Student: The target is a YwqK family antitoxin from Devosiaceae: MKPDISGAPDGPFRQVFANGVTAAEGEVCGGRKTGHWRHYFKDGSLQAEGEYRDDAPDGPWIWNRADGGRLQEGTFVEGKQSGLWRRWHAGGALMDEGLYEAGRRVGVWRSFGPGGEPRAEKRYRASPQE

The starting binder is a nanobody: EVQLVESGGGQVETGGSLRLSCQASGSTPGIRFMAWFRQRPGKEREFVATIFTTDNATTYGSSVKGRFTISRDNAKSTVYLQMNSLKPEDTAVYYCYALSKRRVSWGQGTQVTVSS

The predicted pose of the binder on its target:
């Protein structure tokens, strides 16, 4: 799924699957991803989107399931997962949530079954000083 | 479709404060998050802060954390950026950003200038 943009000229970029459907699109500057990017499933539906800055995700990102339902969302800071991150089951119920700092899970993470029933709680080390 | 209008930019001295506002209109119930990005002179646009509409969870860029606060009003049509302890390196055009389904909306930007 990750596009190969090495050597790509500046400006709009588009990569396709073997079947001709757009796999990824966005902007390239200096051989690096920038601006708004979208990733697609082979059927053309949106898989993921968000912003890049200097080849790293920067700001909020969303992921969708192939059936169009919500899969995951969260925020990147300097290319690393930060803040609240959540995933959902295919039926739309929350699957898990918790905090990241500098790309690592911190604090309490909770998981739930497809009907919303609580399942597990895992505690990770407190974040380094921010 | 969502339209975004920023206001509150201006010139302040180092150490000062400003409050930016972003009014959203149009199909606002579909917005999943709102954010501020900025473009400093000679730099690419960079993430500043985001707020998710479902639970008001917030995340900040590392250069502004502890100094800036993003918030929403009770009607949830307006997002604010309270900027405290401003530094010359905060000088930038600040853009409001909203993601609604598969459509990104950007405001036109508001200039913030922090003098030494």
């Amino acid at each position: 799924m990750k596009p190969d943009i090495s050597g790509a000229p500046d400006g709009p970029f588009r990569q396709v699957f073997a079947n001709g459907v757009t796999a990824a699109e966005g902007e390239v500057c200096g051989g690096r991803k920038t601006g708004h990017w979208r990733h697609y499933f082979k059927d053309g539906s949106l898989q993921a989107e968000g912003e890049y800055r200097d080849d790293a995700p920067d700001g909020p990102w969303i992921w969708n399931r192939a059936d169009g339902g919500r899969l995951q969302e969260g925020t990147f800071v300097e290319g690393k997962q930060s803040g609240l991150w959540r995933r959902w089951h295919a039926g739309g119920a929350l699957m898990d949530e918790g905090l990241y700092e500098a790309g690592r899970r911190v604090g309490v993470w909770r998981s739930f079954g497809p009907g919303g029933e609580p399942r597990a709680e895992k505690r990770y080390r407190a974040s380094p000083q921010e | 479709e969502v339209q975004l209008v920023e206001s509150g930019g201006g010139q302040v001295e180092t150490g000062g404060s400003l409050r930016l506002s972003c009014q959203a209109s149009g199909s606002t119930p579909g917005i999943r998050f709102m954010a501020w990005f900025r473009q400093r002179p000679g730099k690419e646009r960079e993430f500043v802060a985001t707020i998710f509409t479902t639970d008001n969870a917030t995340t900040y860029g590392s250069s502004v954390k502890g100094r800036f606060t993003i918030s929403r009003d009770n009607a949830k049509s307006t997002v604010y950026l309270q900027m405290n302890s401003l530094k010359p390196e905060d000088t930038a055009v600040y853009y409001c950003y909203a993601l609604s389904k598969r459509r990104v909306s950007w405001g036109q930007g508001t200039q913030v200038t922090v003098s030494s």

With each chain numbered sequentially, where do they meet?

Tutor: Mostly on the target's strands, where Pro60 and Ile62 form a nonpolar patch with Glu51, Glu73 and Arg86 among the surrounding charges. All three nanobody CDRs and part of the framework take part. Every structure and binding change here is computed, not measured.

Student: Binder Phe33 in CDR1 rests on target Pro60 and Ile62, and Lys101 in CDR3 grazes target Glu49. Tell me if F33W/K101L compromises binding.

Tutor: Yes, predicted binding falls sharply. The mutant has no reliable docked arrangement, so its contacts can't be read. Tryptophan may be too bulky, but either mutation could be responsible.

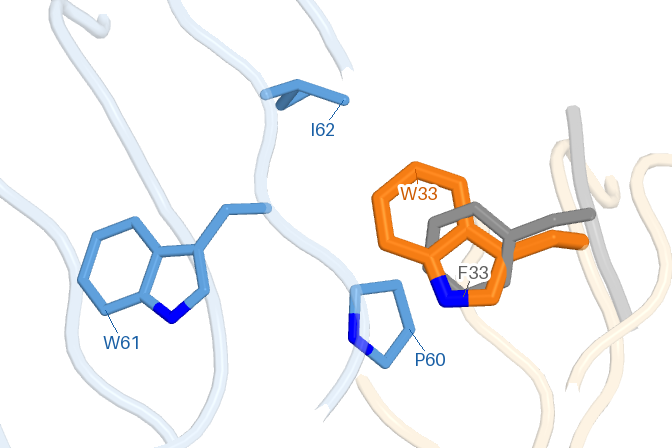
F33W beside target Pro60, Trp61 and Ile62, with the old side chain gray, the new one orange and target residues blue. In every panel, a dashed line is a polar contact in that particular model; the text counts only contacts that most of the models share.

Student: Binder Gly30 in CDR1 and Thr58 in CDR2 make no lasting target contact. Should G30S/T58I bind worse than the current lead?

Tutor: No, it is predicted to bind about the same. Neither new side chain engages the target, which probably explains it. We keep the starting design.

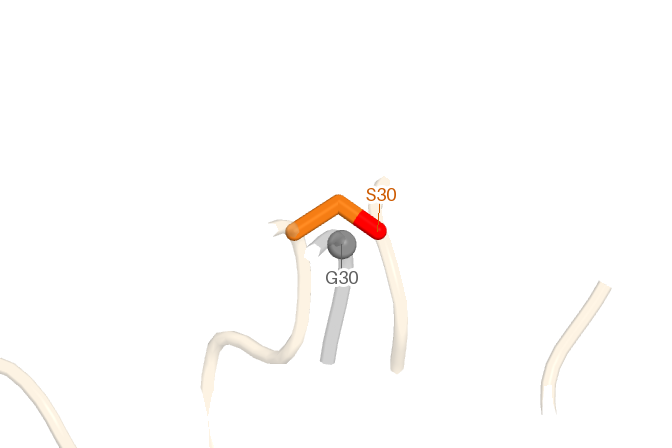
G30S, with no target residue near enough to draw.

Student: Binder Arg32 in CDR1 lies against target Ile62, near Arg70, and forms a salt bridge with Glu73. With R32Q, which way would binding move?

Tutor: Downward, in the prediction. Glutamine only brushes Arg70. Losing the salt bridge and packing seems to outweigh any relief from separating two positive charges.

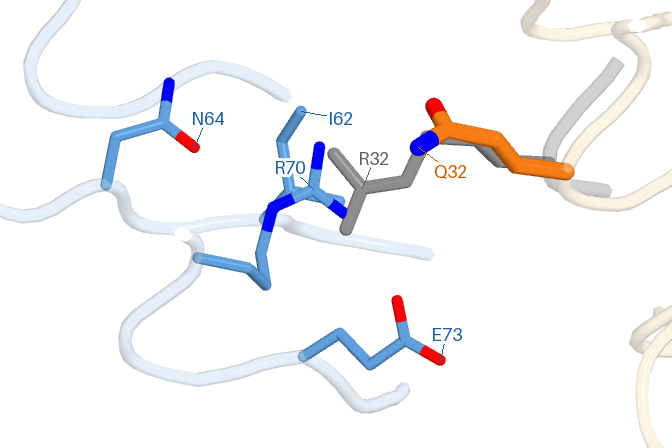
R32Q with target Ile62, Asn64, Arg70 and Glu73.

Student: Binder Asp55 in CDR2 forms a salt bridge with target Arg86. Were the binder to carry D55E, how would it fare?

Tutor: It is predicted to bind better, and becomes the current lead. Glutamate makes the same salt bridge, so that contact doesn't explain the gain. Its extra length may let the binder settle differently.

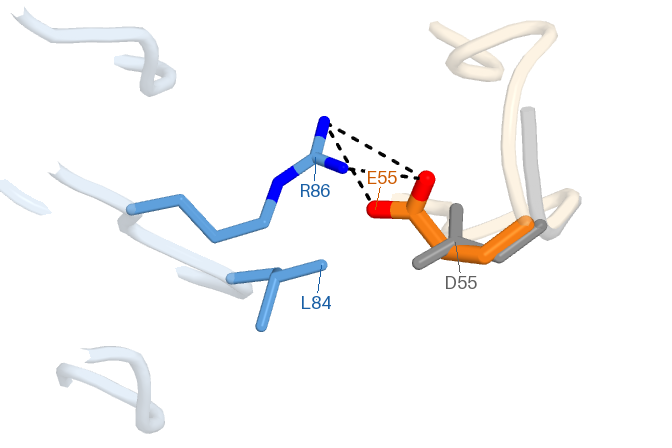
D55E with target Leu84 and Arg86.

Student: In this lead, binder Arg32 also packs against target Arg70 and hydrogen-bonds to Asn64, while Glu55 pairs with target Arg86. Does R32K/E55I compromise binding?

Tutor: Yes, severely, according to the prediction. Lys32 merely skims Arg70, and Ile55 trades the salt bridge for packing against target Leu84 and Arg86. Binder Tyr97 also loses hydrogen bonds to target His36 and Glu51. This pair alone can't apportion the loss.

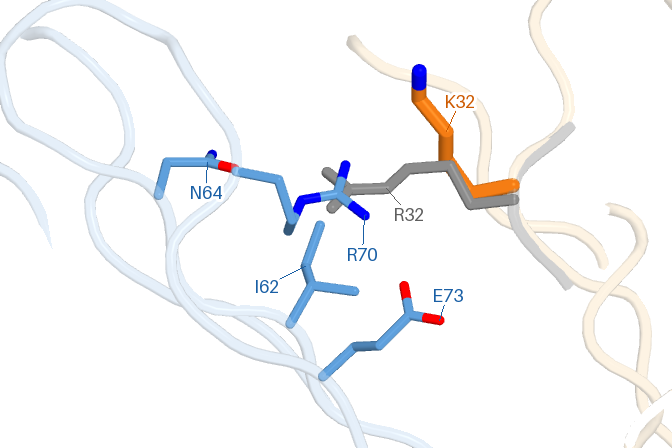
R32K with target Ile62, Asn64, Arg70 and Glu73.

Student: Binder Thr59 in CDR2 sits against target Thr75 and Ser82. Arg102 in CDR3 touches target Leu46 and has a backbone hydrogen bond with Arg38. Should T59Q/R102Y bind worse than the current lead?

Tutor: Yes, predicted binding is weaker. Gln59 adds target Val77 to its contacts, but Tyr102 hardly reaches Arg38, and binder Thr50 slips off target Thr75. The added contact apparently doesn't offset the losses.

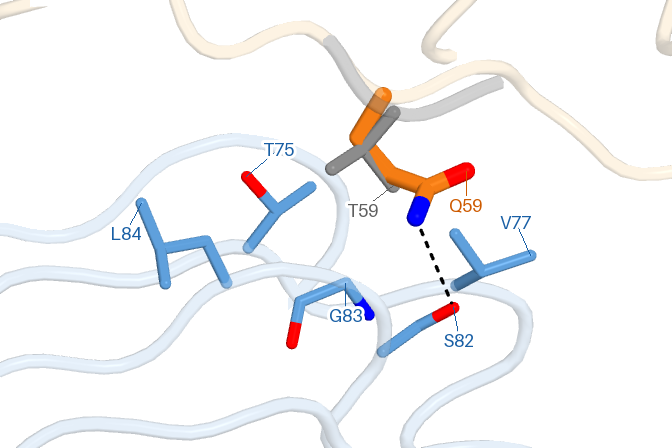
T59Q with target Thr75, Val77, Ser82, Gly83 and Leu84.

Student: Suppose the lead acquires R32K alone, replacing the arginine that meets target Ile62, Asn64, Arg70 and Glu73. Which way does binding move?

Tutor: Far downward, as modelled, so this mutation is enough for a large loss. Lysine keeps only a faint touch on Arg70, and binder Tyr97 again loses both hydrogen bonds. Positive charge evidently isn't enough. Arginine's longer reach and flat guanidinium group probably let it pack and bond to several partners at once.

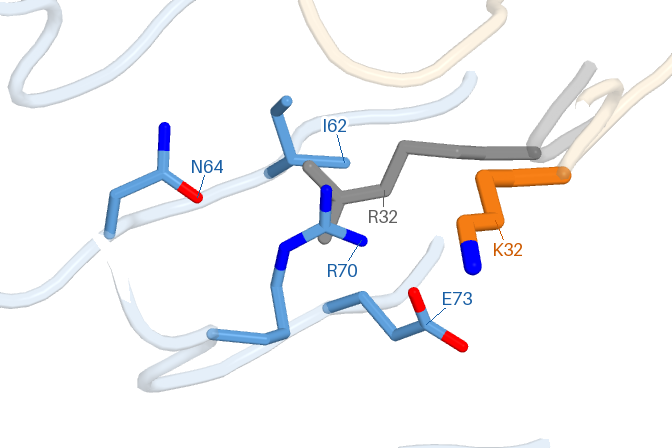
R32K alone, with target Ile62, Asn64, Arg70 and Glu73.

Student: How would R32Q/R103N fare? It replaces that same arginine, plus binder Arg103 in CDR3, which grazes target Arg38.

Tutor: Worse than the lead, by prediction. Gln32 just brushes target Ile62 and Arg70, Asn103 has no stable contact, and binder Tyr97's hydrogen bonds vanish. This fits the earlier R32Q result, though the effect of R103N isn't isolated.

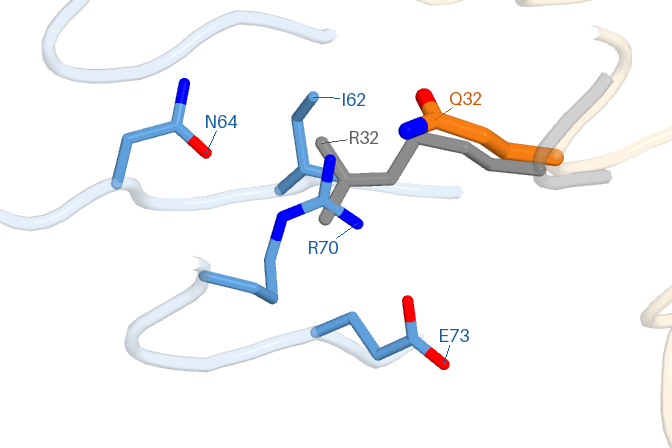
R32Q with target Ile62, Asn64, Arg70 and Glu73.

Student: Binder Phe33 covers target Pro60 and Ile62, and Ala57 in CDR2 touches target Leu84. Tell me if F33D/A57D compromises binding.

Tutor: Yes, modelled binding weakens. The aspartates scarcely touch Pro60 and Leu84, and binder Arg32 loses target Ile62 and Asn64. Carboxylates are costly to strip of water, so one or both probably suit these nonpolar surfaces poorly.

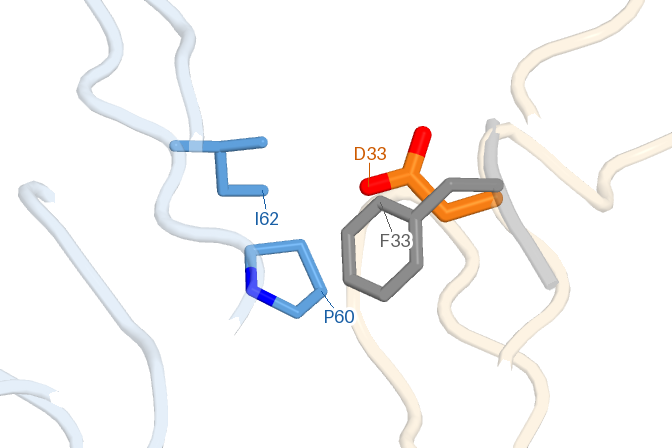
F33D with target Pro60 and Ile62.

Student: Binder Tyr97 in CDR3 hydrogen-bonds to target His36 and Glu51, and Arg102 meets target Arg38 and Leu46. Should Y97F/R102Q bind worse than the lead?

Tutor: Yes, it is expected to. Phe97 holds no steady contact, Gln102 only grazes target Glu49, and binder Glu55 loses its salt bridge. The missing tyrosine hydroxyl is a plausible cause, but both positions changed.

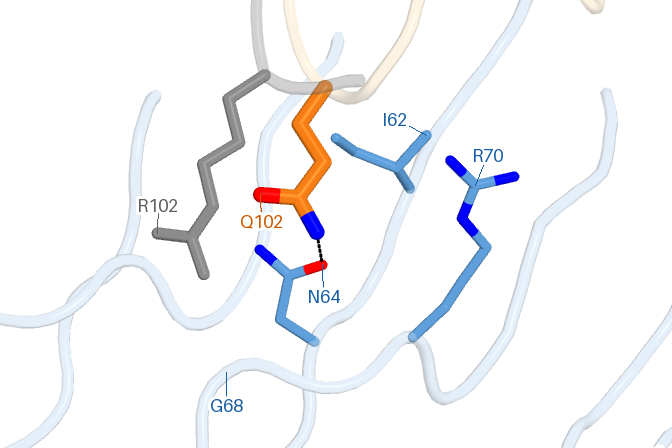
R102Q, with the old binder laid onto the new pose, and target Ile62, Asn64, Gly68 and Arg70.

Student: Binder Glu55 pairs with target Arg86, and Tyr97 bonds to target His36 and Glu51. Where would E55D/Y97F take binding?

Tutor: Downward, the prediction says. Asp55 keeps the salt bridge, while Phe97 leans on His36 without either hydrogen bond. Since E55D undoes an earlier gain, we can't assign the loss to the hydroxyl alone.

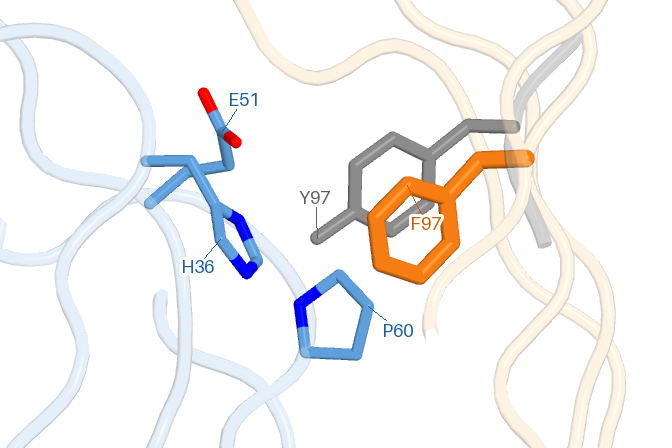
Y97F with target His36, Glu51 and Pro60.

Student: How would F33V/E55S fare, replacing the binder's ring on target Pro60 and Ile62 and its partner for target Arg86?

Tutor: Better, by prediction, and both mutations enter the current lead. Val33 touches only Pro60, and Ser55 lightly brushes target Leu84 and Arg86. Binder Tyr97 gains packing on Pro60 but loses its bond to target His36, and Arg102 gains a backbone hydrogen bond with target Glu49. Smaller side chains may allow a better fit. Neither earns the credit alone, but the salt bridge is dispensable here.

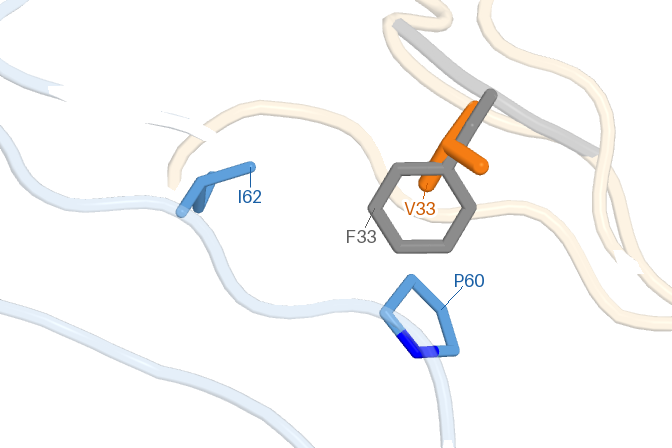
F33V with target Pro60 and Ile62.

Student: Binder Tyr97 now lies against target Glu51 and Pro60, still hydrogen-bonding to Glu51. Does Y97R compromise binding?

Tutor: Yes, the predicted loss is large. Arg97 forms a salt bridge with Glu51 and a hydrogen bond with target His36, but leaves Pro60. Binder Glu44 and Arg102 each lose a hydrogen bond too. Perhaps the new charge pair can't repay the cost of burying a flexible, charged chain in the ring's place.

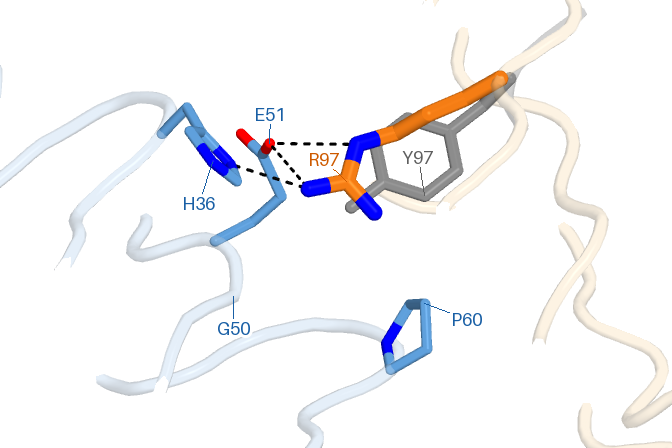
Y97R with target His36, Gly50, Glu51 and Pro60.

Student: In CDR3, binder Ser100 grazes target Glu49, while Arg102 touches target Leu46 and has that backbone bond with Glu49. Should S100G/R102M bind worse than the lead?

Tutor: No, it is predicted to bind better, so both are carried forward. Gly100 skims target Glu49 and Ile62, Met102 skims Glu49, and binder Trp106 gains packing on target Glu51. Such light contacts explain little. Glycine may let the loop relax, but the two effects aren't separated.

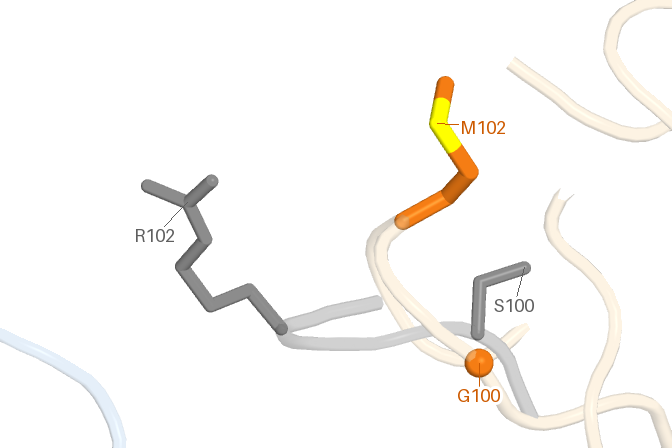
S100G/R102M, with the old binder laid onto the new pose and no target residue near enough to draw.

Student: Binder Val33 rests on target Pro60, and Ser55 brushes target Leu84 and Arg86. With V33I/S55A, which way does binding move?

Tutor: Downward, as computed, so the lead stays. Both new residues keep the same contacts, and binder Thr54 even gains a hydrogen bond to Arg86. The contacts don't account for this loss.

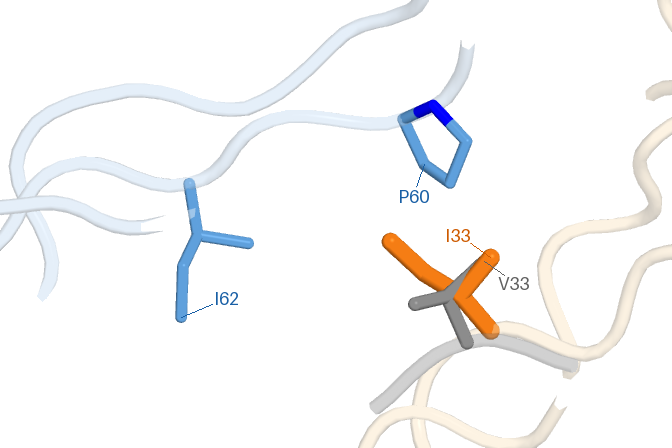
V33I with target Pro60 and Ile62.

Student: Which design is best overall?

Tutor: The one carrying F33V/D55S/S100G/R102M, predicted to bind far better than the start: EVQLVESGGGQVETGGSLRLSCQASGSTPGIRVMAWFRQRPGKEREFVATIFTTSNATTYGSSVKGRFTISRDNAKSTVYLQMNSLKPEDTAVYYCYALGKMRVSWGQGTQVTVSS

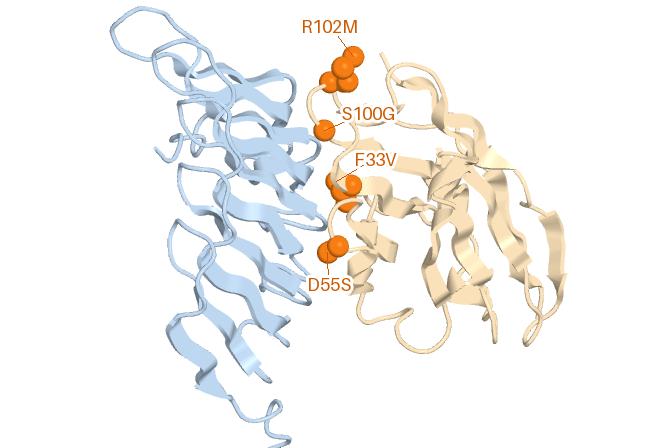
The final complex, with the target pale blue, the binder pale orange and side chains that differ from the start as orange spheres.

Student: So what does this target want from a binder?

Tutor: The predictions most clearly favor arginine at binder position 32, spanning target Ile62, Asn64, Arg70 and Glu73, and tyrosine at 97, bonding to target Glu51 while packing on Pro60. Binder Phe37, Phe47, Phe52 and Leu99 supply further nonpolar packing, though they are never varied. Valine at 33 with serine at 55 is favored as a pair, as is glycine at 100 with methionine at 102.

The predictions argue against lysine or glutamine at 32 and arginine at 97. Less certainly, since they appear only in pairs, they disfavor phenylalanine at 97, tryptophan at 33, and aspartates facing target Pro60 and Leu84. Overall, fit around the target's nonpolar patch seems to matter more than adding salt bridges.